# Reading a binder against a nuclear transport factor 2 family protein

## The surface and the binder that meets it

What stands out on this target? F61 does: a phenylalanine on a helix, with F59 and A60 just before it and the arginines R57, R89 and R90 close by. Any binder here has to satisfy greasy rings and positive charges at once. The target is a bacterial nuclear transport factor 2 family protein, and the sequence shown may be one domain of it.

Target sequence: MPSHEEAIALFARRRDAWLGEDVDAYLALWAEDMTFQSPVHESPLRGRAAFGELVRRSFAFSRPVAFEFTHIAVHGATVLAEWKIAIERRDGGRRIEWWGMSVAEIHDGLIHTWREYWNPAVFTL

The binder is an antibody Fv. H: marks its heavy chain and L: its light chain; residues without a prefix belong to the target. Numbering simply runs along each chain as shown.

Starting binder, heavy then light chain: VH: EVQLVESGGGLVQPGGSLRLSCVASGLTIKDYFMSWVRQAPGKGLEWVSAITPYKDYTYYSDSVKGRFTISRDSSMNTLYLQMDSLRVEDTAVYFCARIRLSRYFSPYGGPFTLAYWGQGTLVTVSS VL: QSVVTQPPSVSAAPGQKVTISCSGGSFSSLFYAFSWYQQLPGTAPKLLIYDDDKRPSGIPDRFSGSKSGTSATLDITGLQTGDEADYYCGTTDDSAISFVFGGGTKLTVL

Predicted structure:
């Protein structure tokens, strides 16, 4: 069961790894059998190996610019987070900023599930 | 005008190695996603590998993963394909291509196309 | 690995229209697209259509593409003998970072 302080520290490490494009440090925060769901996925991605491919692809197409966890609430193993994020497309594209909410399950200092909710219309260019 | 010129093809025995080069003009290779595609004699096109700008992330088809290595030398404006543990089924014309990213884009990437192609170099693997 | 299917051959007379289909593939993301490539005999492939229906500069408008669900089509109108070639569709493999070509379609102009 994470404390509020432990959740803040975990997400700070996640932010720093993402901004630094440190794939190994980023993936180390997740359970091996994790799941990941976003508005652009029909079903959850399963497993850290598949998630690692998504993370590598994300960095291949986009430069991380900003990432901030603005609110964090903890109830048992469930963590709710609001965040703001920005990228720049590596094909000479524009800075894209958006925000969202997520529901996470955290056990033994690792993220086991992550479902995120944001407006996909931000990416209809 | 963009031109991509492959070289380094030839005859090699199974188990051997070969390094292909693709020299670019009219574009700066380090700024683009680049790819290798091959075509066995009388057969269709098969995507082989890709490399990204910036962090040099590399991607391979299952048929070559672990045996082939894509890389580039920005000072020479040249893309490479190191082919090790070659097999008869690797016999093909190998093309260098520049990737164009799709407008269909998410934070996790998106589809791409092979916008400009070289003329190819023939690799023959036989005993 | 996804399988992308094209008819092995099509033919028509000069001045006619042909349609080449491309179907299959499995997409785990909402973001996918088809592209089309022309390979004239003895030459390298050339991009004809990207992002389903867009033509690069220099491709005449008698070449057009479209997408419906997980299927795509290439239409060639005003067929010319110089259009005799192999045509390939391509799409992103939904196993993420890979590209998949269809098996190719040989166009014969009679």
């Amino acid at each position: 069961m994470p404390s509020h302080e432990e959740a803040i520290a975990l997400f700070a490490r996640r932010r720093d790894a993402w901004l630094g494009e440190d794939v190994d440090a980023y993936l180390a925060l997740w359970a091996e059998d994790m799941t990941f769901q976003s508005p652009v996925h029909e079903s959850p991605l399963r497993g850290r190996a598949a998630f690692g491919e998504l993370v590598r692809r994300s960095f291949a197409f986009s430069r991380p610019v900003a990432f901030e966890f603005t609110h964090i609430a903890v109830h048992g193993a469930t963590v709710l987070a609001e965040w703001k994020i920005a990228i720049e497309r590596r094909d000479g594209g524009r800075r894209i900023e958006w925000w969202g909410m997520s529901v996470a399950e955290i056990h033994d200092g690792l993220i086991h599930t992550w479902r995120e909710y944001w407006n996909p219309a931000v990416f209809t260019l | 005008e963009v031109q991509l010129v492959e070289s380094g093809g030839g005859l090699v025995q199974p188990g051997g190695s070969l390094r292909l080069s693709c020299v670019a003009s009219g574009l700066t290779i380090k700024d683009y996603f680049m790819s290798w595609v091959r075509q066995a004699p009388g057969k269709g096109l098969e995507w082989v590998s890709a490399i990204t700008p910036y962090k040099d992330y590399t991607y391979y088809s299952d048929s070559v993963k672990g045996r082939f290595t894509i890389s580039r030398d920005s000072s020479m404006n040249t893309l490479y394909l190191q082919m090790d543990s070659l097999r008869v089924e690797d016999t093909a014309v190998y093309f260098c291509a520049r990737i164009r990213l799709s407008r269909y884009f998410s934070p996790y990437g998106g589809p791409f196309t092979l916008a400009y192609w070289g003329q190819g170099t023939l690799v023959t693997v036989s005993s | 690995q996804s399988v992308v299917t094209q008819p092995p051959s099509v033919s028509a007379a000069p001045g006619q229209k042909v349609t080449i289909s491309c179907s299959g593939g499995s997409f785990s993301s909402l973001f996918y697209a088809f592209s089309w490539y022309q390979q004239l005999p003895g030459t390298a492939p050339k991009l004809l259509i990207y992002d389903d229906d867009k033509r690069p500069s220099g491709i005449p408008d008698r070449f057009s593409g479209s997408k419906s669900g997980t299927s795509a089509t290439l239409d060639i109108t005003g067929l010319q003998t110089g259009d005799e070639a192999d045509y390939y569709c391509g799409t992103t493999d939904d196993s993420a970072i890979s590209f998949v070509f269809g098996g190719g379609t040989k166009l014969t102009v009679l």

How is the outcome of each variant known? A structure prediction model generated the structures and the binding outcomes alike; nothing was measured. Each variant is compared with the baseline, the best design so far.

## The H3 loop beside F61 and R89

Do H:S102->I and H:G110->R together impair binding of this binder to the target? In the baseline, both residues sit in CDR-H3 and make only slight contact, H:S102 with R89 and H:G110 with F61.

Yes, binding is predicted to be strongly impaired, so the baseline stays. H:I102 has no lasting contact. H:R110 lies against F61 but comes close to R89, and two positive charges probably repel each other there. H:F105 also loses F61 and R89. The two mutations arrive together, so neither can be blamed alone.

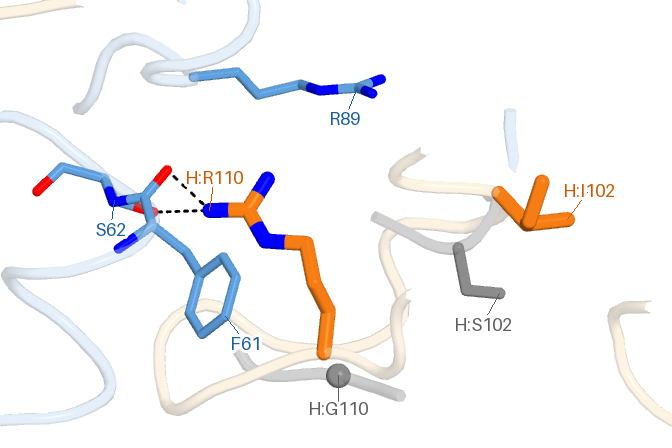
Close-up of H:S102->I and H:G110->R, with the target's F61, S62 and R89; the old side chains are gray, the new ones orange and the target's residues blue. Each close-up shows one of several predicted models, with close polar atoms joined by dashes; the text counts only contacts that most of the models share.

Is it true that H:G109->P with L:L30->F would leave binding to the target unaffected? H:G109, in CDR-H3, grazes R57 and F61; L:L30, in CDR-L1, grazes P39 and V40.

No, binding is predicted to drop sharply, and the baseline is kept. L:F30 does settle on V40, with a backbone-to-backbone H-bond, and H:P109 rests on R57. But the backbone H-bond from H:Y108 to R57 disappears, as does the contact of H:F105 with F61. Proline stiffens a backbone, which may be what disturbs the loop, though the variant does not separate the two mutations.

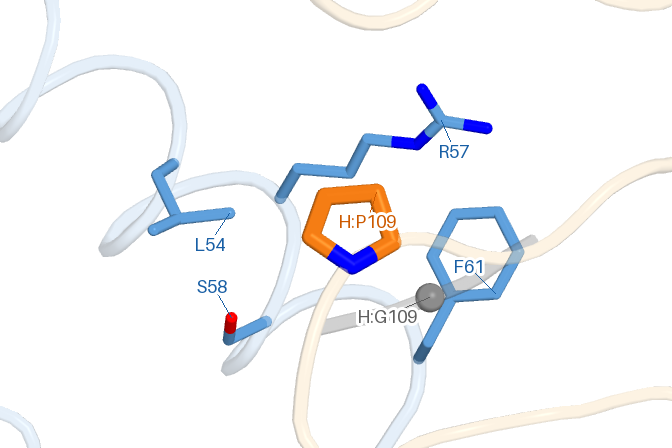
Close-up of H:G109->P, with the target's L54, R57, S58 and F61.

## The pocket lined by F36, W98 and E116

If the binder carried H:F33->W, H:Y108->F and H:F112->Y, would its binding to the target get stronger? H:F33, in CDR-H1, covers A60 and F61. H:Y108, in CDR-H3, nestles among F36, S38, V40, H41 and L54, with a side-chain H-bond to E116 and a backbone H-bond to R57. H:F112 has no lasting contact.

Yes, it is predicted to get stronger, and all three mutations join the baseline. H:W33 keeps A60 and F61. H:F108 keeps its neighbors and its backbone H-bond, giving up only the H-bond to E116. Perhaps a plain ring suits this largely greasy pocket better than one with a hydroxyl, but the gain belongs to the trio.

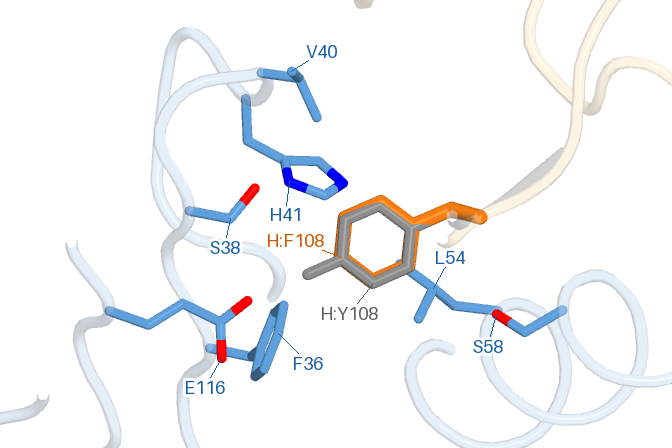
Close-up of H:Y108->F, with the target's F36, S38, V40, H41, L54, S58 and E116.

Predict the outcome of H:P107->W on complex formation with the target. H:P107, next door in CDR-H3, touches W98, W118 and F123, and its backbone H-bonds to S58.

Complex formation is predicted to be strongly disfavored, and the baseline holds. H:W107 reaches F36 and L54 as well as S58, W98 and F123, yet it loses W118, and its backbone H-bond moves to S62. This is a single mutation, so the loss is its own. Tryptophan is probably too bulky for the space proline fills.

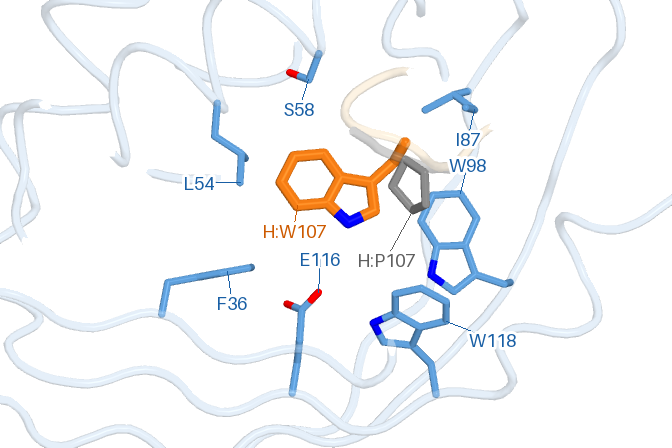
Close-up of H:P107->W, with the target's F36, L54, S58, I87, W98, E116 and W118.

## The R89 edge and the light chain near R57

What happens to affinity for the target when H:S102->G is introduced into the binder? In the current baseline, H:S102 makes a backbone H-bond to R89.

Predicted affinity holds steady, and the baseline does not change. H:G102 makes the same backbone H-bond, which suggests that the serine side chain is dispensable. Nearby, H:Y54 lets go of E21 and R90, while H:Y57 gains an H-bond to E21 and H:P53 meets R90.

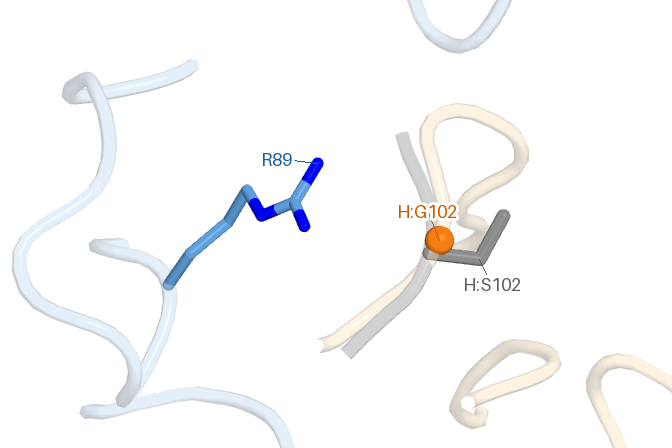
Close-up of H:S102->G, with the target's R89.

How do H:Y104->I and L:A96->S affect this binder compared with the running best? H:Y104, in CDR-H3, has no lasting contact; L:A96, in CDR-L3, only brushes R57.

The variant probably outperforms the reference, and both mutations are carried forward. Neither position gains a contact of its own: H:I104 still touches nothing steadily and L:S96 still brushes R57. The visible change is at H:Y54, which now H-bonds to E21 and lies over F59 and A60. Whether that accounts for the gain is unclear.

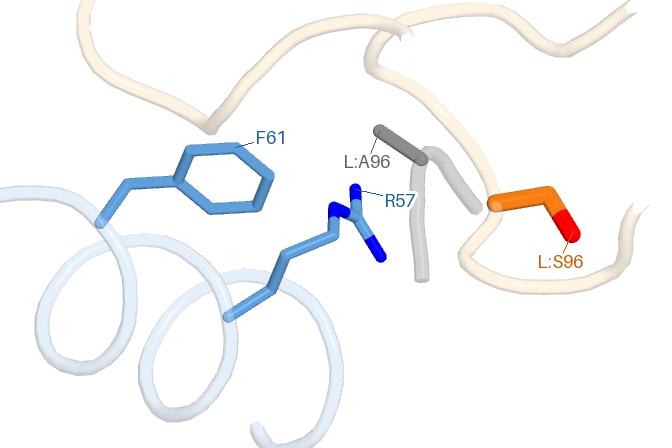
Close-up of L:A96->S, with the target's R57 and F61.

## From the F61 helix to the E116 pocket

Do H:W33->Y, H:F108->Y and L:L30->G impair binding of this binder to the target? H:W33 covers A60 and F61, H:F108 fills the pocket around F36, V40 and L54, and L:L30 brushes V40.

Yes, binding is predicted to be impaired, and the baseline stands. This happens despite new H-bonds: H:Y33 bonds to the backbone of A60 and F61, and H:Y108 regains E116. Meanwhile L:G30 touches nothing steadily, and H:Y54 loses its H-bond to E21. Burying extra hydroxyls may cost more than their H-bonds return, but three mutations share this result.

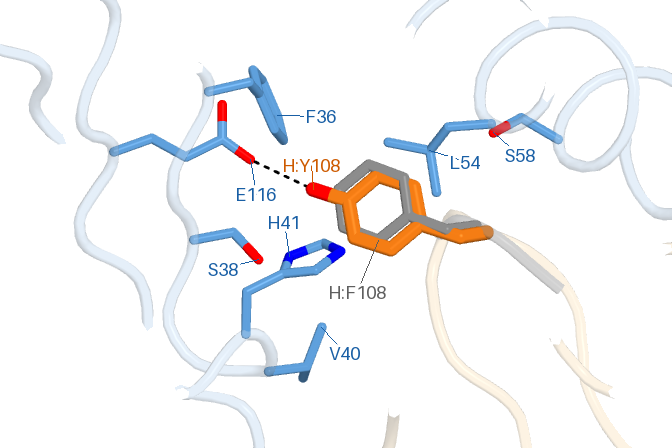
Close-up of H:F108->Y, with the target's F36, S38, V40, H41, L54, S58 and E116.

Is it true that H:Y59->W, H:F108->L and H:G109->F would leave binding to the target unaffected? H:Y59, in CDR-H2, grazes E53 and R57; H:F108 fills its pocket; H:G109 grazes F61.

No, binding is predicted to drop, so none of the three is kept. H:W59 gains an H-bond to E53, and H:F109 rests on R57 and F61. H:L108, however, keeps only L54 from its pocket, and its backbone H-bond shifts from R57 to S58. The loss of an aromatic ring there is a likely contributor, not a proven cause.

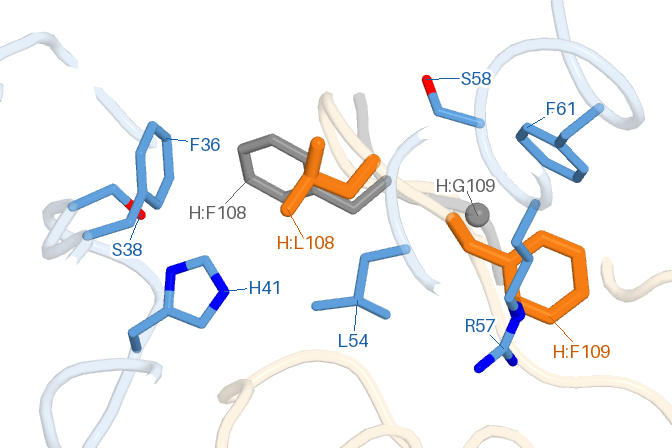
Close-up of H:F108->L and H:G109->F, with the target's F36, S38, H41, L54, R57, S58 and F61.

If the binder carried H:M34->F and H:P53->T, would its binding to the target get stronger? Neither H:M34, in CDR-H1, nor H:P53, in CDR-H2, has a lasting contact.

No, binding is predicted to stay about the same, and the baseline remains. The new residues touch nothing steadily either, which fits a neutral result. L:L30 does gain contact with V40, without visible benefit.

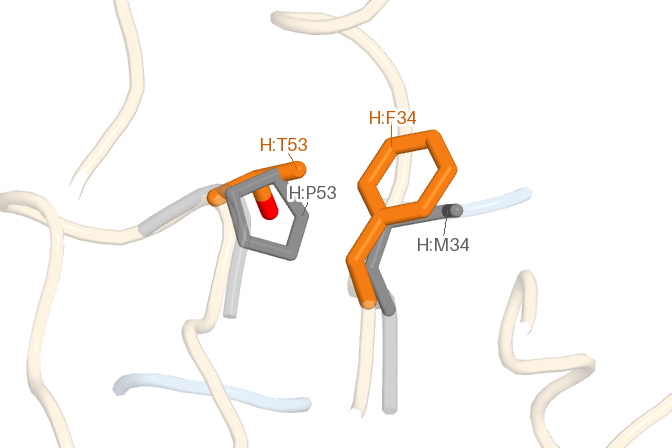
Close-up of H:M34->F and H:P53->T, with no target residue close enough to be drawn.

## The light chain rim and the E21 corner

Predict the outcome of L:F27->K on complex formation with the target. L:F27, in CDR-L1, has no lasting contact.

Complex formation is predicted to be favored, and L:K27 enters the baseline. The lysine lightly touches E42, and opposite charges may help there, though so slight a contact is thin evidence. H:F108 also picks up W118.

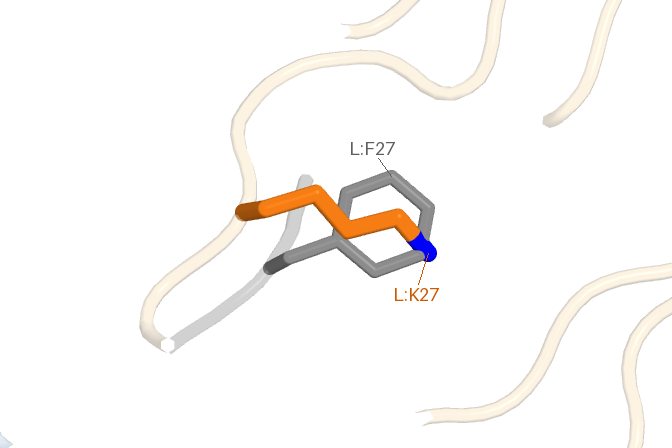
Close-up of L:F27->K, with no target residue close enough to be drawn.

What happens to affinity for the target when H:Y54->F, L:S28->K and L:F31->L are introduced into the binder? H:Y54, in CDR-H2, H-bonds to E21 and lies against E21, F59, A60 and R90. L:S28 grazes V40, H41 and E42, while L:F31 touches V40, F123 and T124.

Predicted affinity falls, and the baseline is retained. The whole binder settles in a shifted position. H:F54 keeps only R90, L:K28 only a light touch on H41, and L:L31 only V40. Phenylalanine has no hydroxyl with which to H-bond to E21, a plausible part of the loss, but the mutations are not separated.

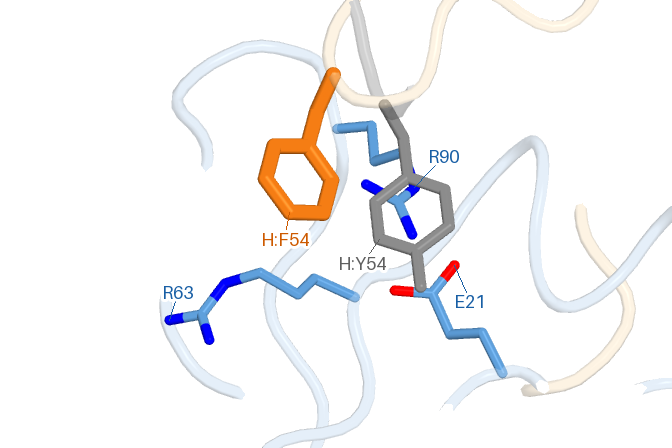
Close-up of H:Y54->F, the old binder laid onto the new pose, with the target's E21, R63 and R90.

## The A60 face and the R89 edge

How do H:Y54->F, H:K55->A and H:Y57->W affect this binder compared with the running best? All three are in CDR-H2. H:Y54 has the E21, F59, A60 and R90 contacts just described, H:K55 grazes E21, and H:Y57 rests on R56.

The variant probably underperforms the reference by a wide margin, and is dropped. H:W57 spreads over V23, R56, F59 and A60, but H:F54 again keeps only R90, H:A55 touches nothing steadily, and H:T52 loses A60. Two polar groups facing E21 are gone, which may outweigh the added greasy contact.

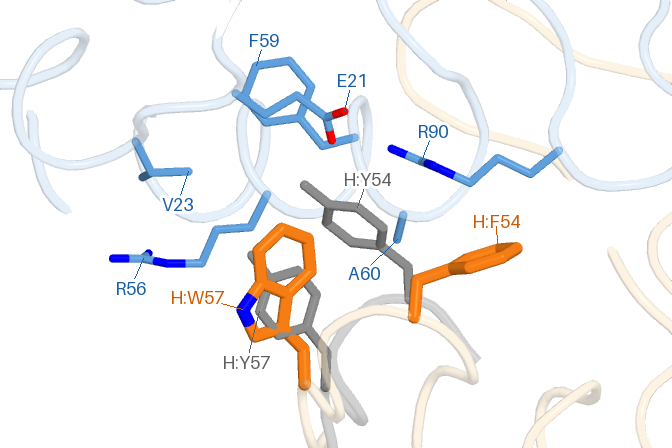
Close-up of H:Y54->F and H:Y57->W, with the target's E21, V23, R56, F59, A60 and R90.

Do H:T52->S and L:S96->H impair binding of this binder to the target? H:T52, in CDR-H2, sits on A60, and L:S96 brushes R57.

Yes, binding is predicted to be impaired, and the baseline stays. H:S52 only grazes A60, as expected from losing a methyl group, and L:H96 has no lasting contact. The backbone H-bond from L:D94 to R57 goes too, so either mutation could be responsible.

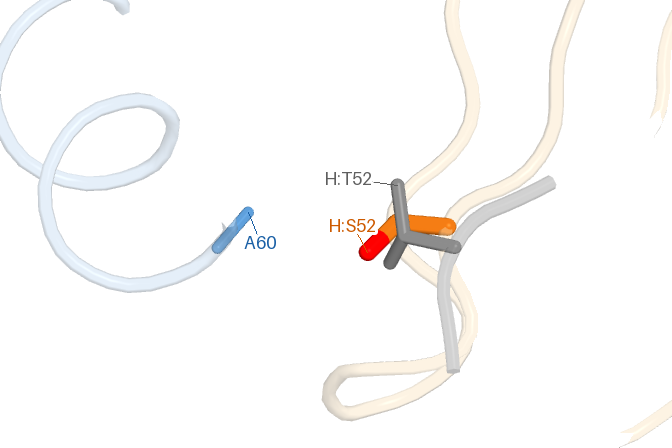
Close-up of H:T52->S, with the target's A60.

Is it true that H:S102->W would leave binding to the target unaffected? H:S102 makes its backbone H-bond to R89.

No, binding is predicted to drop steeply, and the mutation is rejected. H:W102 retains that H-bond, and H:I104 even gains T124, so the contacts do not explain the fall. Glycine is tolerated here, so bulk is the likelier problem.

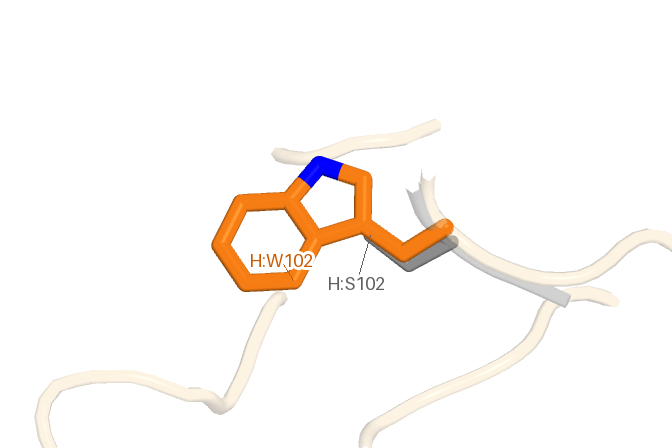
Close-up of H:S102->W, with no target residue close enough to be drawn.

The best design overall is therefore the baseline carrying H:W33, H:I104, H:F108, H:Y112, L:K27 and L:S96. It is predicted to bind far better than the starting binder.

Best design, heavy then light chain: VH: EVQLVESGGGLVQPGGSLRLSCVASGLTIKDYWMSWVRQAPGKGLEWVSAITPYKDYTYYSDSVKGRFTISRDSSMNTLYLQMDSLRVEDTAVYFCARIRLSRIFSPFGGPYTLAYWGQGTLVTVSS VL: QSVVTQPPSVSAAPGQKVTISCSGGSKSSLFYAFSWYQQLPGTAPKLLIYDDDKRPSGIPDRFSGSKSGTSATLDITGLQTGDEADYYCGTTDDSSISFVFGGGTKLTVL

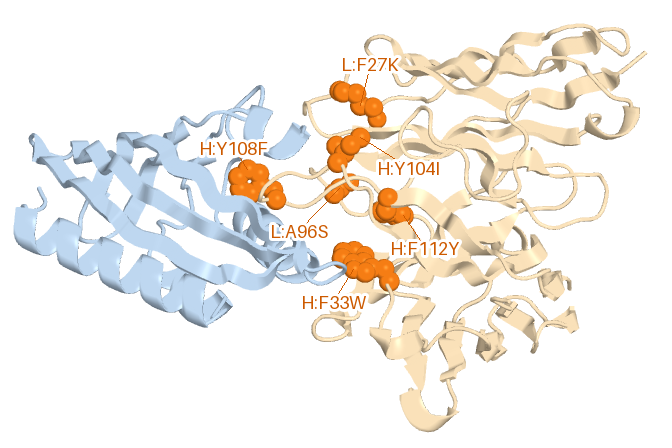
The whole final complex, target pale blue and binder pale orange, with the side chains that differ from the start as orange spheres.

## What this target wants from a binder

Which positions carry the interface? The predictions favor an aromatic H:108 in the pocket of F36, V40, H41 and L54, with phenylalanine ahead of tyrosine, and H:W33 over A60 and F61. Those two preferences were only ever tested together. H:P107 belongs against W98, W118 and F123; tryptophan there is the clearest single mistake to avoid.

What does the rim need? A small residue at H:102, where serine and glycine serve equally and tryptophan does not. H:Y54 appears worth keeping for E21, and H:T52 for A60, though both were changed only in company. A lysine at L:27, near E42, is favored on its own.

What else calls for caution? Replacements at H:G109 and H:G110 appear only in losing combinations, including an arginine near R89. And extra contacts or H-bonds alone do not guarantee a better prediction: several losing variants gained them.